Interviewer: A tryptophan sits in a loop beside a patch of helices on our target, a fructose-1,6-bisphosphatase/inositol monophosphatase family enzyme from Paenibacillus rhizosphaerae.

The target sequence is: MAQKTKLADALLVTAPPNKGEKGPENVRLTAWSTGKLLPETTVIRMLGSVALQMAYVACGRMDAYWEHGQEVYDWMAGALLIEEAGGIATDMDGGPFTWGASGVIAGSRELCSGITGVLGY

The starting minibinder, 69 residues long, is: MAEEIRGGKFSVATLVEIRDRVEEFQAYLRREPEYGRSPEGFEILERLARQFLRKLLAEALAEIEAAEN

In silico complex, binder last:
């Protein structure tokens, strides 16, 4: 996992819009959060696979991952990979990543806090 | 283990293999009776996933070390 602490320097990854089967609400939220985060970061990418993107965060090729929704089982393995690499995973509000989460933010503690702050949770 | 993961030792090819193994494991979890039903079930499956991932990462690192020797 990368040592970056400043959100302005961060390379972020998130789920691509083609996850529409999770409902139009998740697409709308992703559009909103991308609009909030993009001016505050270096780049945002959507690379397709959730597990691959979270593995890239764990190994330091990307800096943090975020995604809206309630797919805690789809995020669980990636969150654990990031934790094994010394990072954290939280709900959107910075609370624990667990059952009933409304999303995931995963990366360094500092970047996760920064993402939560920008999104206003 | 954290420093080895953070140190960028995993090639893109290794990360793709990790992704494939993770996705296969997640498909397996969907068949478990505890899947999607309760916070207690989630905790059980999280413990299983952690054991799986620690094994997967150890295997990947061992293969890198063997190739370097």

What kind of evidence do we have?

Designer: Every structure and outcome here is computed, not measured.

Interviewer: The first trial is A49→V in binder helix 4, where alanine touches the target's M76. Is it expected to increase affinity?

Designer: Yes, an increase is expected. Valine keeps M76 and also reaches the target's A77 and L80, while the binder's F42 picks up target F97. The branched side chain probably fills hydrophobic space that alanine leaves empty. This becomes the current lead.

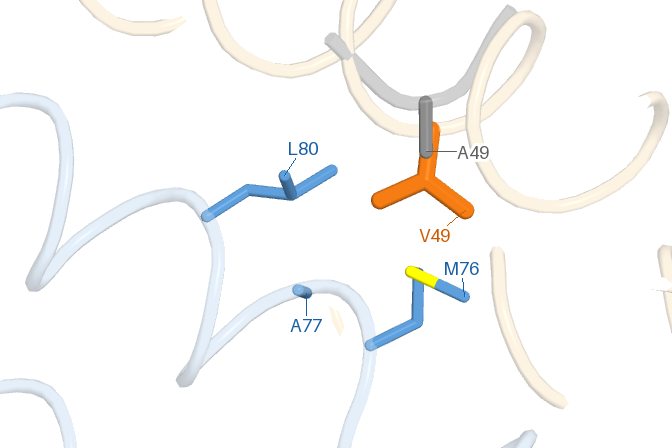
A49→V beside target M76, A77 and L80, with the old side chain gray, the new one orange and target residues blue. The close-ups each come from a single predicted structure, whose polar contacts are dashed; the text follows the consensus of the predictions, so the two can differ.

Interviewer: D20→R reverses a charge in binder helix 2, at a position with no steady hold on the target. Beneficial, detrimental or neutral?

Designer: Neutral, by prediction, so it is not kept. Arginine finds no lasting partner either, which may be why the charge matters little.

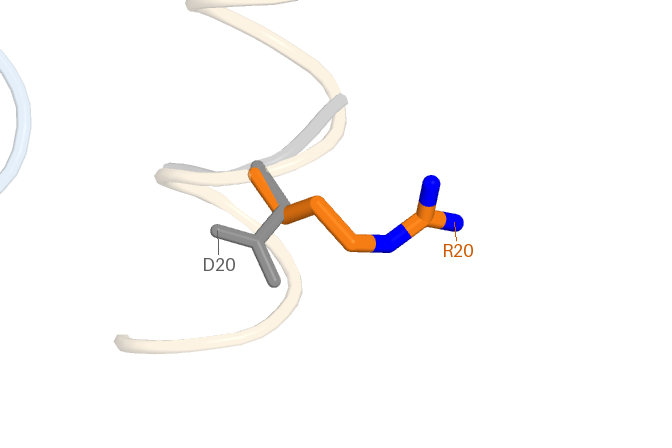
D20→R, with no target residue near enough to draw.

Interviewer: R19→I, also in helix 2, replaces an arginine lying against target A51 and L52. Can it out-bind the current lead?

Designer: Yes, it is predicted to. Isoleucine meets target A51, A55 and L81. Nearby contacts rearrange: binder L15 shifts from target Y56 to L81, and binder E23 and Q26 lose hydrogen bonds. A long, positive side chain may suit this nonpolar patch poorly. The current lead is now A49→V/R19→I.

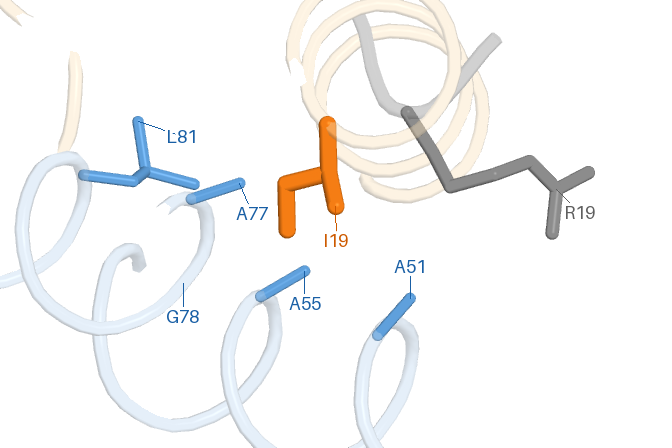
R19→I near target A51, A55, A77, G78 and L81, with the old binder overlaid on the new pose.

Interviewer: R54→Q alters a helix 4 arginine that forms a salt bridge with target E84. Should affinity rise?

Designer: No change is expected, and R54 stays. Glutamine still lies against E84 and hydrogen-bonds to it, perhaps making up for the lost charge pair.

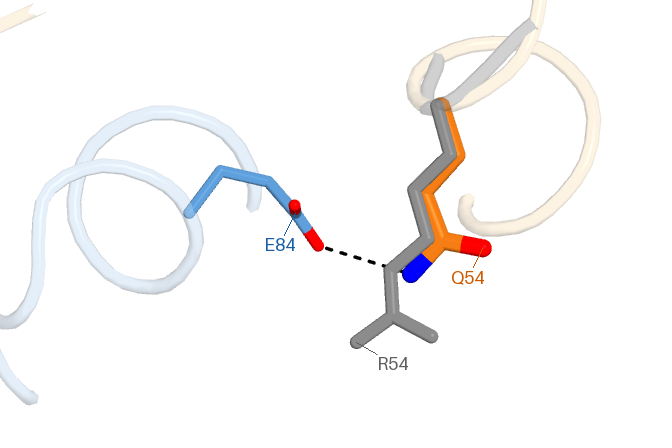
R54→Q beside target E84.

Interviewer: E46→R changes a helix 4 glutamate resting on target L80. Which label fits?

Designer: Neutral is the prediction. Arginine keeps L80, adds target M76 and hydrogen-bonds to the backbone of target F97. The contacts don't explain why this brings no gain, and the edit is dropped.

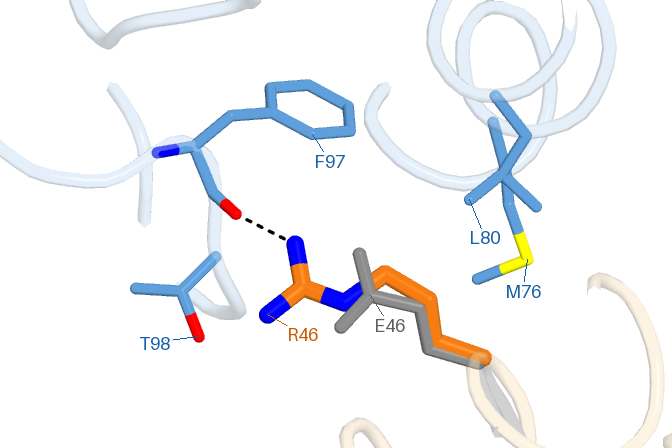
E46→R with target M76, L80, F97 and T98.

Interviewer: L15→H replaces a helix 2 leucine touching target L81. Can that variant beat the current lead?

Designer: No, it is predicted to fall short. Histidine reaches target A58 and C59 as well as L81, but helix 1 suffers: binder I5 loses target A58, and binder A2 loses its contacts with target E84 and A85. The polar ring may crowd that helix out of place. Leucine stays.

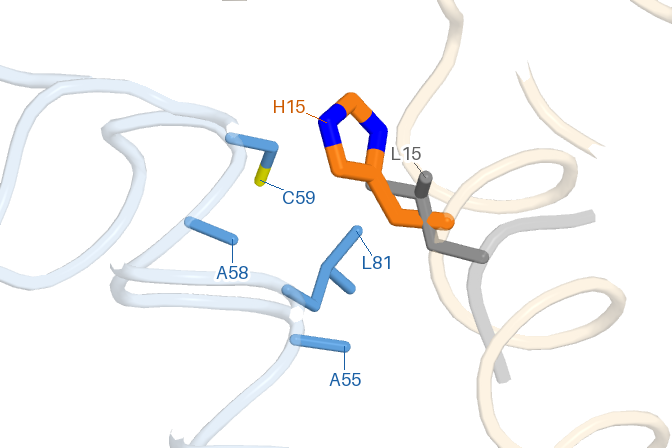
L15→H among target A55, A58, C59 and L81.

Interviewer: In helix 1, R6→L removes an arginine that hydrogen-bonds to the backbone of target M1 and touches target Q3 and A85. Is tighter binding expected?

Designer: No, predicted binding is about the same, so R6 remains. Leucine settles against target M1 and C59, and those nonpolar contacts may offset what is lost.

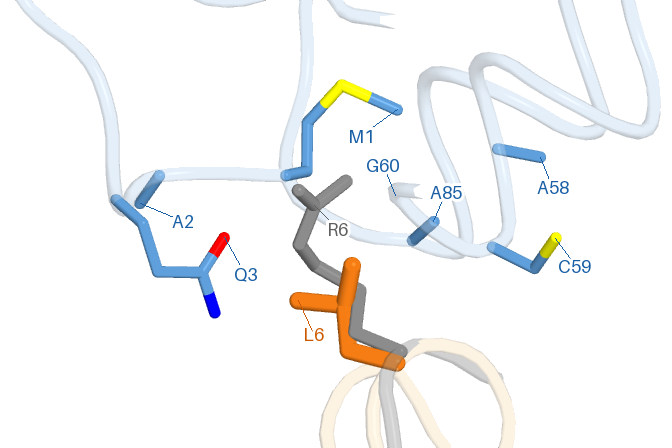
R6→L near target M1, Q3, C59 and A85.

Interviewer: I19→E puts an acid where the binder's isoleucine meets target A51, A55 and L81. Helpful, harmful or neutral?

Designer: Neutral, as computed. Glutamate contacts target A51, A77 and L81, presumably through the carbon part of its side chain. That suggests the earlier gain owes more to removing arginine, with its length or positive charge, than to adding hydrophobicity. The current lead keeps I19.

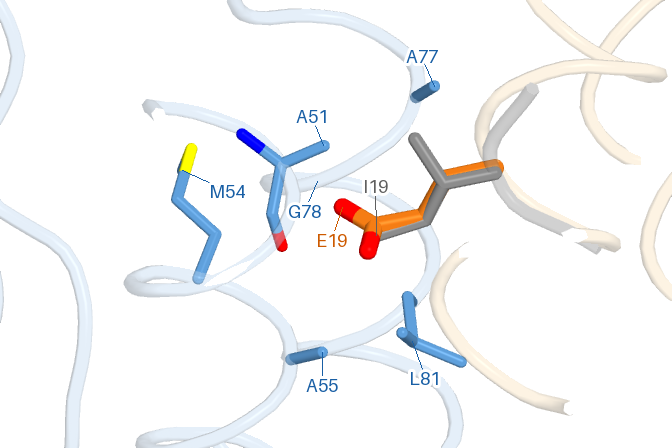
I19→E among target A51, M54, A55, A77, G78 and L81.

Interviewer: R37→N changes a helix 3 residue that only grazes the loop tryptophan, target W99. Can it bind better than the current lead?

Designer: No, the prediction is a tie. Asparagine just brushes target Y73 and W99, so the position seems peripheral, and R37 stays.

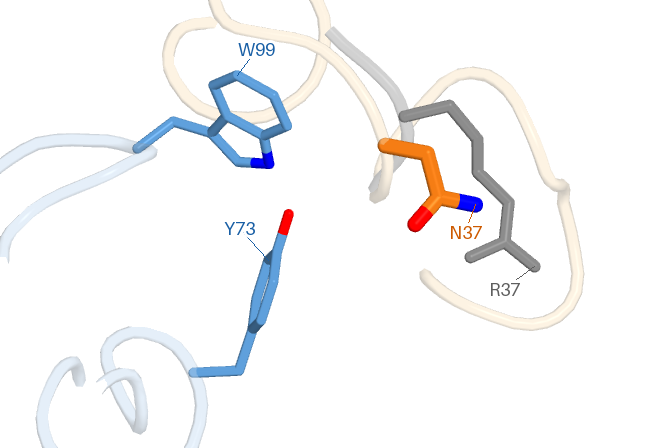
R37→N near target Y73 and W99.

Interviewer: R30→K swaps a helix 2 arginine that leans on target Y73. Should we expect higher affinity?

Designer: No change is expected. Lysine leans on the same ring, and either long, positive side chain probably serves. The current lead stands.

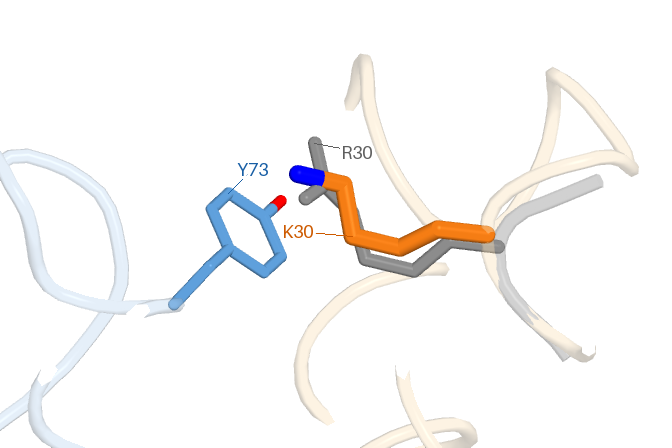
R30→K beside target Y73.

Interviewer: V12→I enlarges a helix 2 valine in contact with target Y56 and R61. How would you label it?

Designer: Predicted neutral, and not carried forward. Isoleucine has the same partners, so its extra carbon apparently adds little.

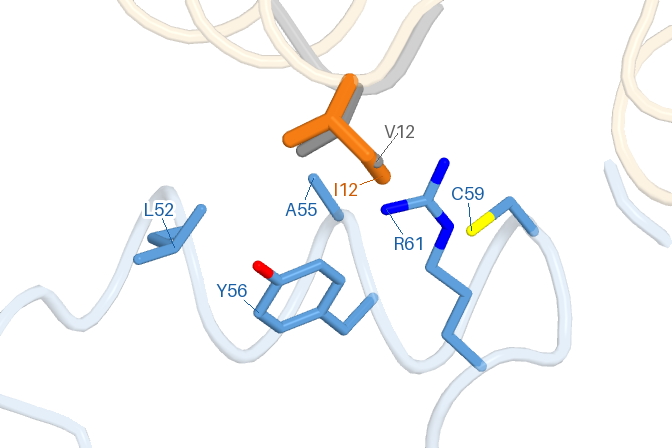
V12→I with target L52, A55, Y56, C59 and R61.

Interviewer: L57→A trims a helix 4 leucine that sits against target L81 and E84. Can it outdo the current lead?

Designer: No, it ties in the prediction, and leucine is retained. Alanine has no lasting target contact, while binder L15 gains target C59 and binder I19 gains target G78. The leucine's contacts appear dispensable, or these small shifts compensate.

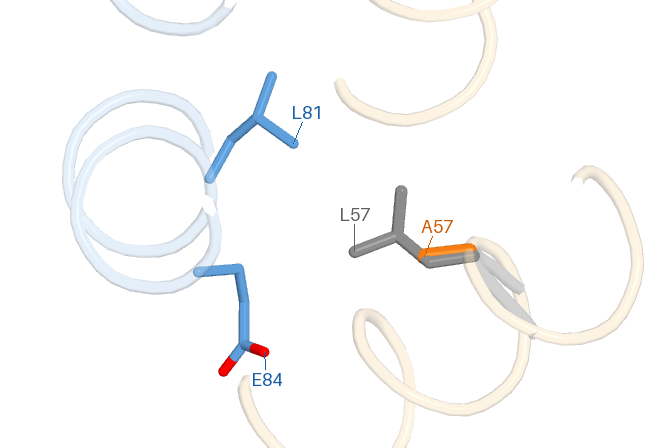
L57→A near target L81 and E84.

Interviewer: L57→F puts an aromatic ring in place of that same leucine by target L81 and E84. Is an increase in affinity expected?

Designer: No, a large decrease is expected. Phenylalanine holds L81 but not E84, and helix 1 rearranges around that glutamate: binder I5 loses contact with it, binder A2 loses its backbone hydrogen bond to it, and binder R6 gains one. Since alanine is tolerated, excess bulk is the likely problem. The edit is dropped.

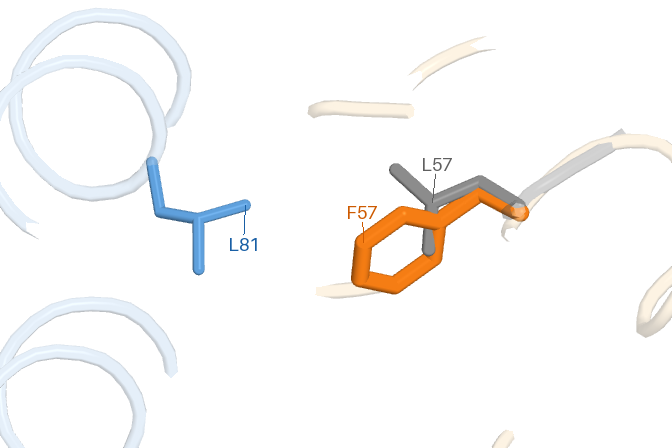
L57→F beside target L81, with the old binder overlaid on the new pose.

Interviewer: V22→S changes a helix 2 valine nestled against target A77. Beneficial, detrimental or neutral?

Designer: Strongly detrimental, by prediction, so valine stays. The variant cannot be placed on the target with confidence, which leaves its contacts unknown. Plausibly, serine gives up a snug nonpolar fit and brings a hydroxyl that is costly to bury.

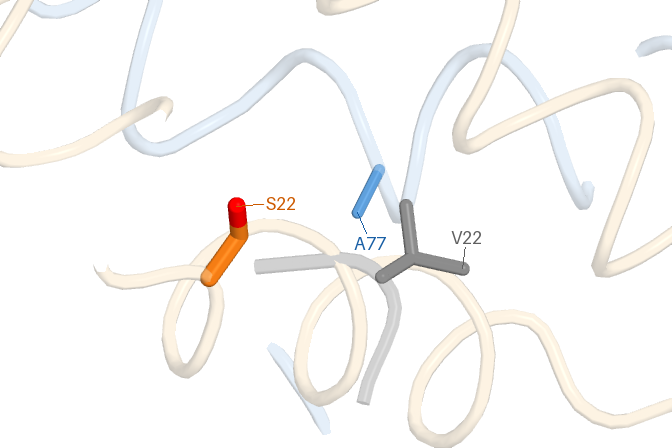
V22→S beside target A77, with the variant overlaid on the earlier design's pose.

Interviewer: R37→I makes the helix 3 position that skims target W99 hydrophobic. Can it out-bind the current lead?

Designer: No, they are modelled as about equal. Isoleucine hardly reaches W99 either, so, like asparagine, it probably sits too far out to matter. It is not kept.

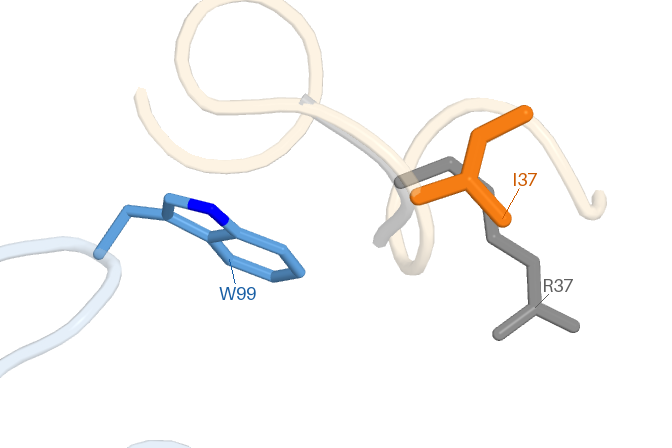
R37→I near target W99.

Interviewer: E23→G removes a helix 2 side chain in marginal contact with target D74 and A77. Should affinity improve?

Designer: No change is expected, and E23 remains. Glycine only brushes A77, and binder I19 gains target G78. The glutamate seems to contribute little here.

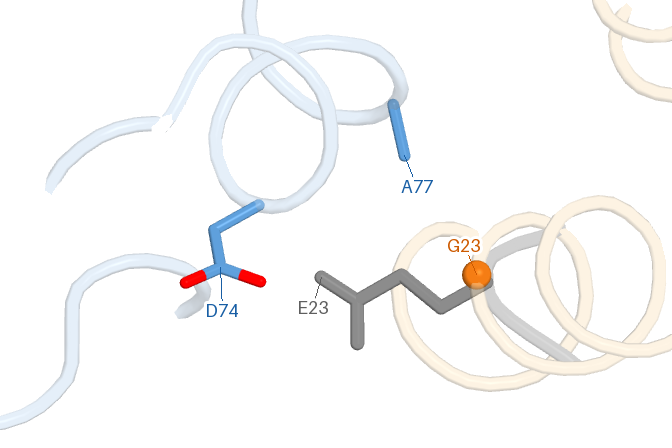
E23→G near target D74 and A77.

Interviewer: D20→E lengthens the helix 2 aspartate, which in the current lead just grazes target A51. Which label applies?

Designer: Neutral, as predicted, so D20 stays. Glutamate makes no consistent contact. Together with the arginine trial, that suggests a position outside the working interface.

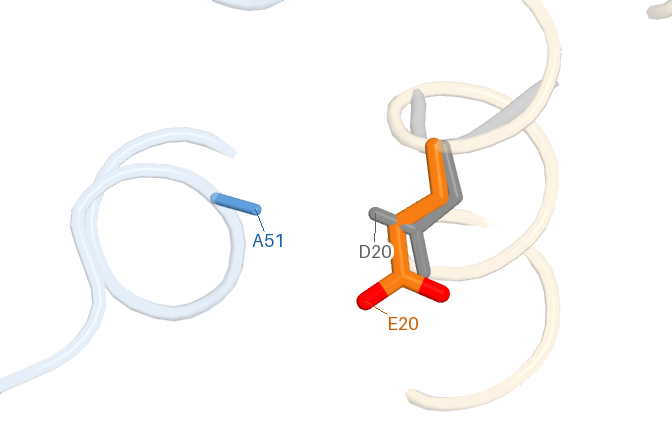
D20→E near target A51.

Interviewer: I5→E replaces a helix 1 isoleucine lying against target A58, E84 and A85. Can this variant surpass the current lead?

Designer: No, it is predicted to fall far short, and I5 stays. Glutamate has no stable target contact. Binder A2 also loses its backbone hydrogen bond with target E84, and binder R6 loses target Q3 and A85, although binder R50 gains a salt bridge to E84. An acid next to E84 and small nonpolar residues probably loosens helix 1.

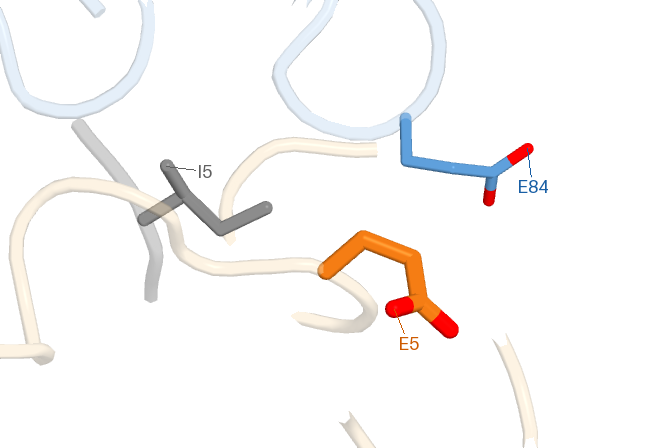
I5→E near target E84, with the old binder overlaid on the new pose.

Interviewer: Which design comes out best overall?

Designer: A49→V/R19→I. It is predicted to bind far better than the start, and its interface is modelled with confidence.

Its sequence is: MAEEIRGGKFSVATLVEIIDRVEEFQAYLRREPEYGRSPEGFEILERLVRQFLRKLLAEALAEIEAAEN

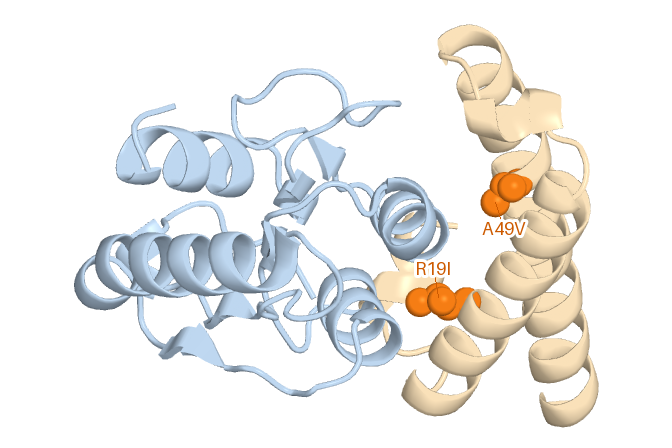
The whole final complex, with the target pale blue, the binder pale orange and the A49→V/R19→I side chains as orange spheres.

Interviewer: So what does this target want from a binder?

Designer: The predictions favor closely fitted nonpolar side chains over its helices. On the binder, that means valine rather than alanine at 49, against target M76 and L80, valine at 22 against target A77, and isoleucine at 5 against target A58, E84 and A85. Beside target L81, they favor leucine over histidine at binder position 15, and something other than arginine at 19, where isoleucine and glutamate do about equally well. Binder F42 lies against target Y73 and W99, and binder R50 pairs with target E83, though no trial tests either.

They disfavor serine at binder position 22, an acid at 5 and a bulky ring at 57, and several of the losses coincide with helix 1 shifting at target E84 and A85. Peripheral binder positions such as 20, 23 and 37 tolerate the changes tried but show no predicted gain.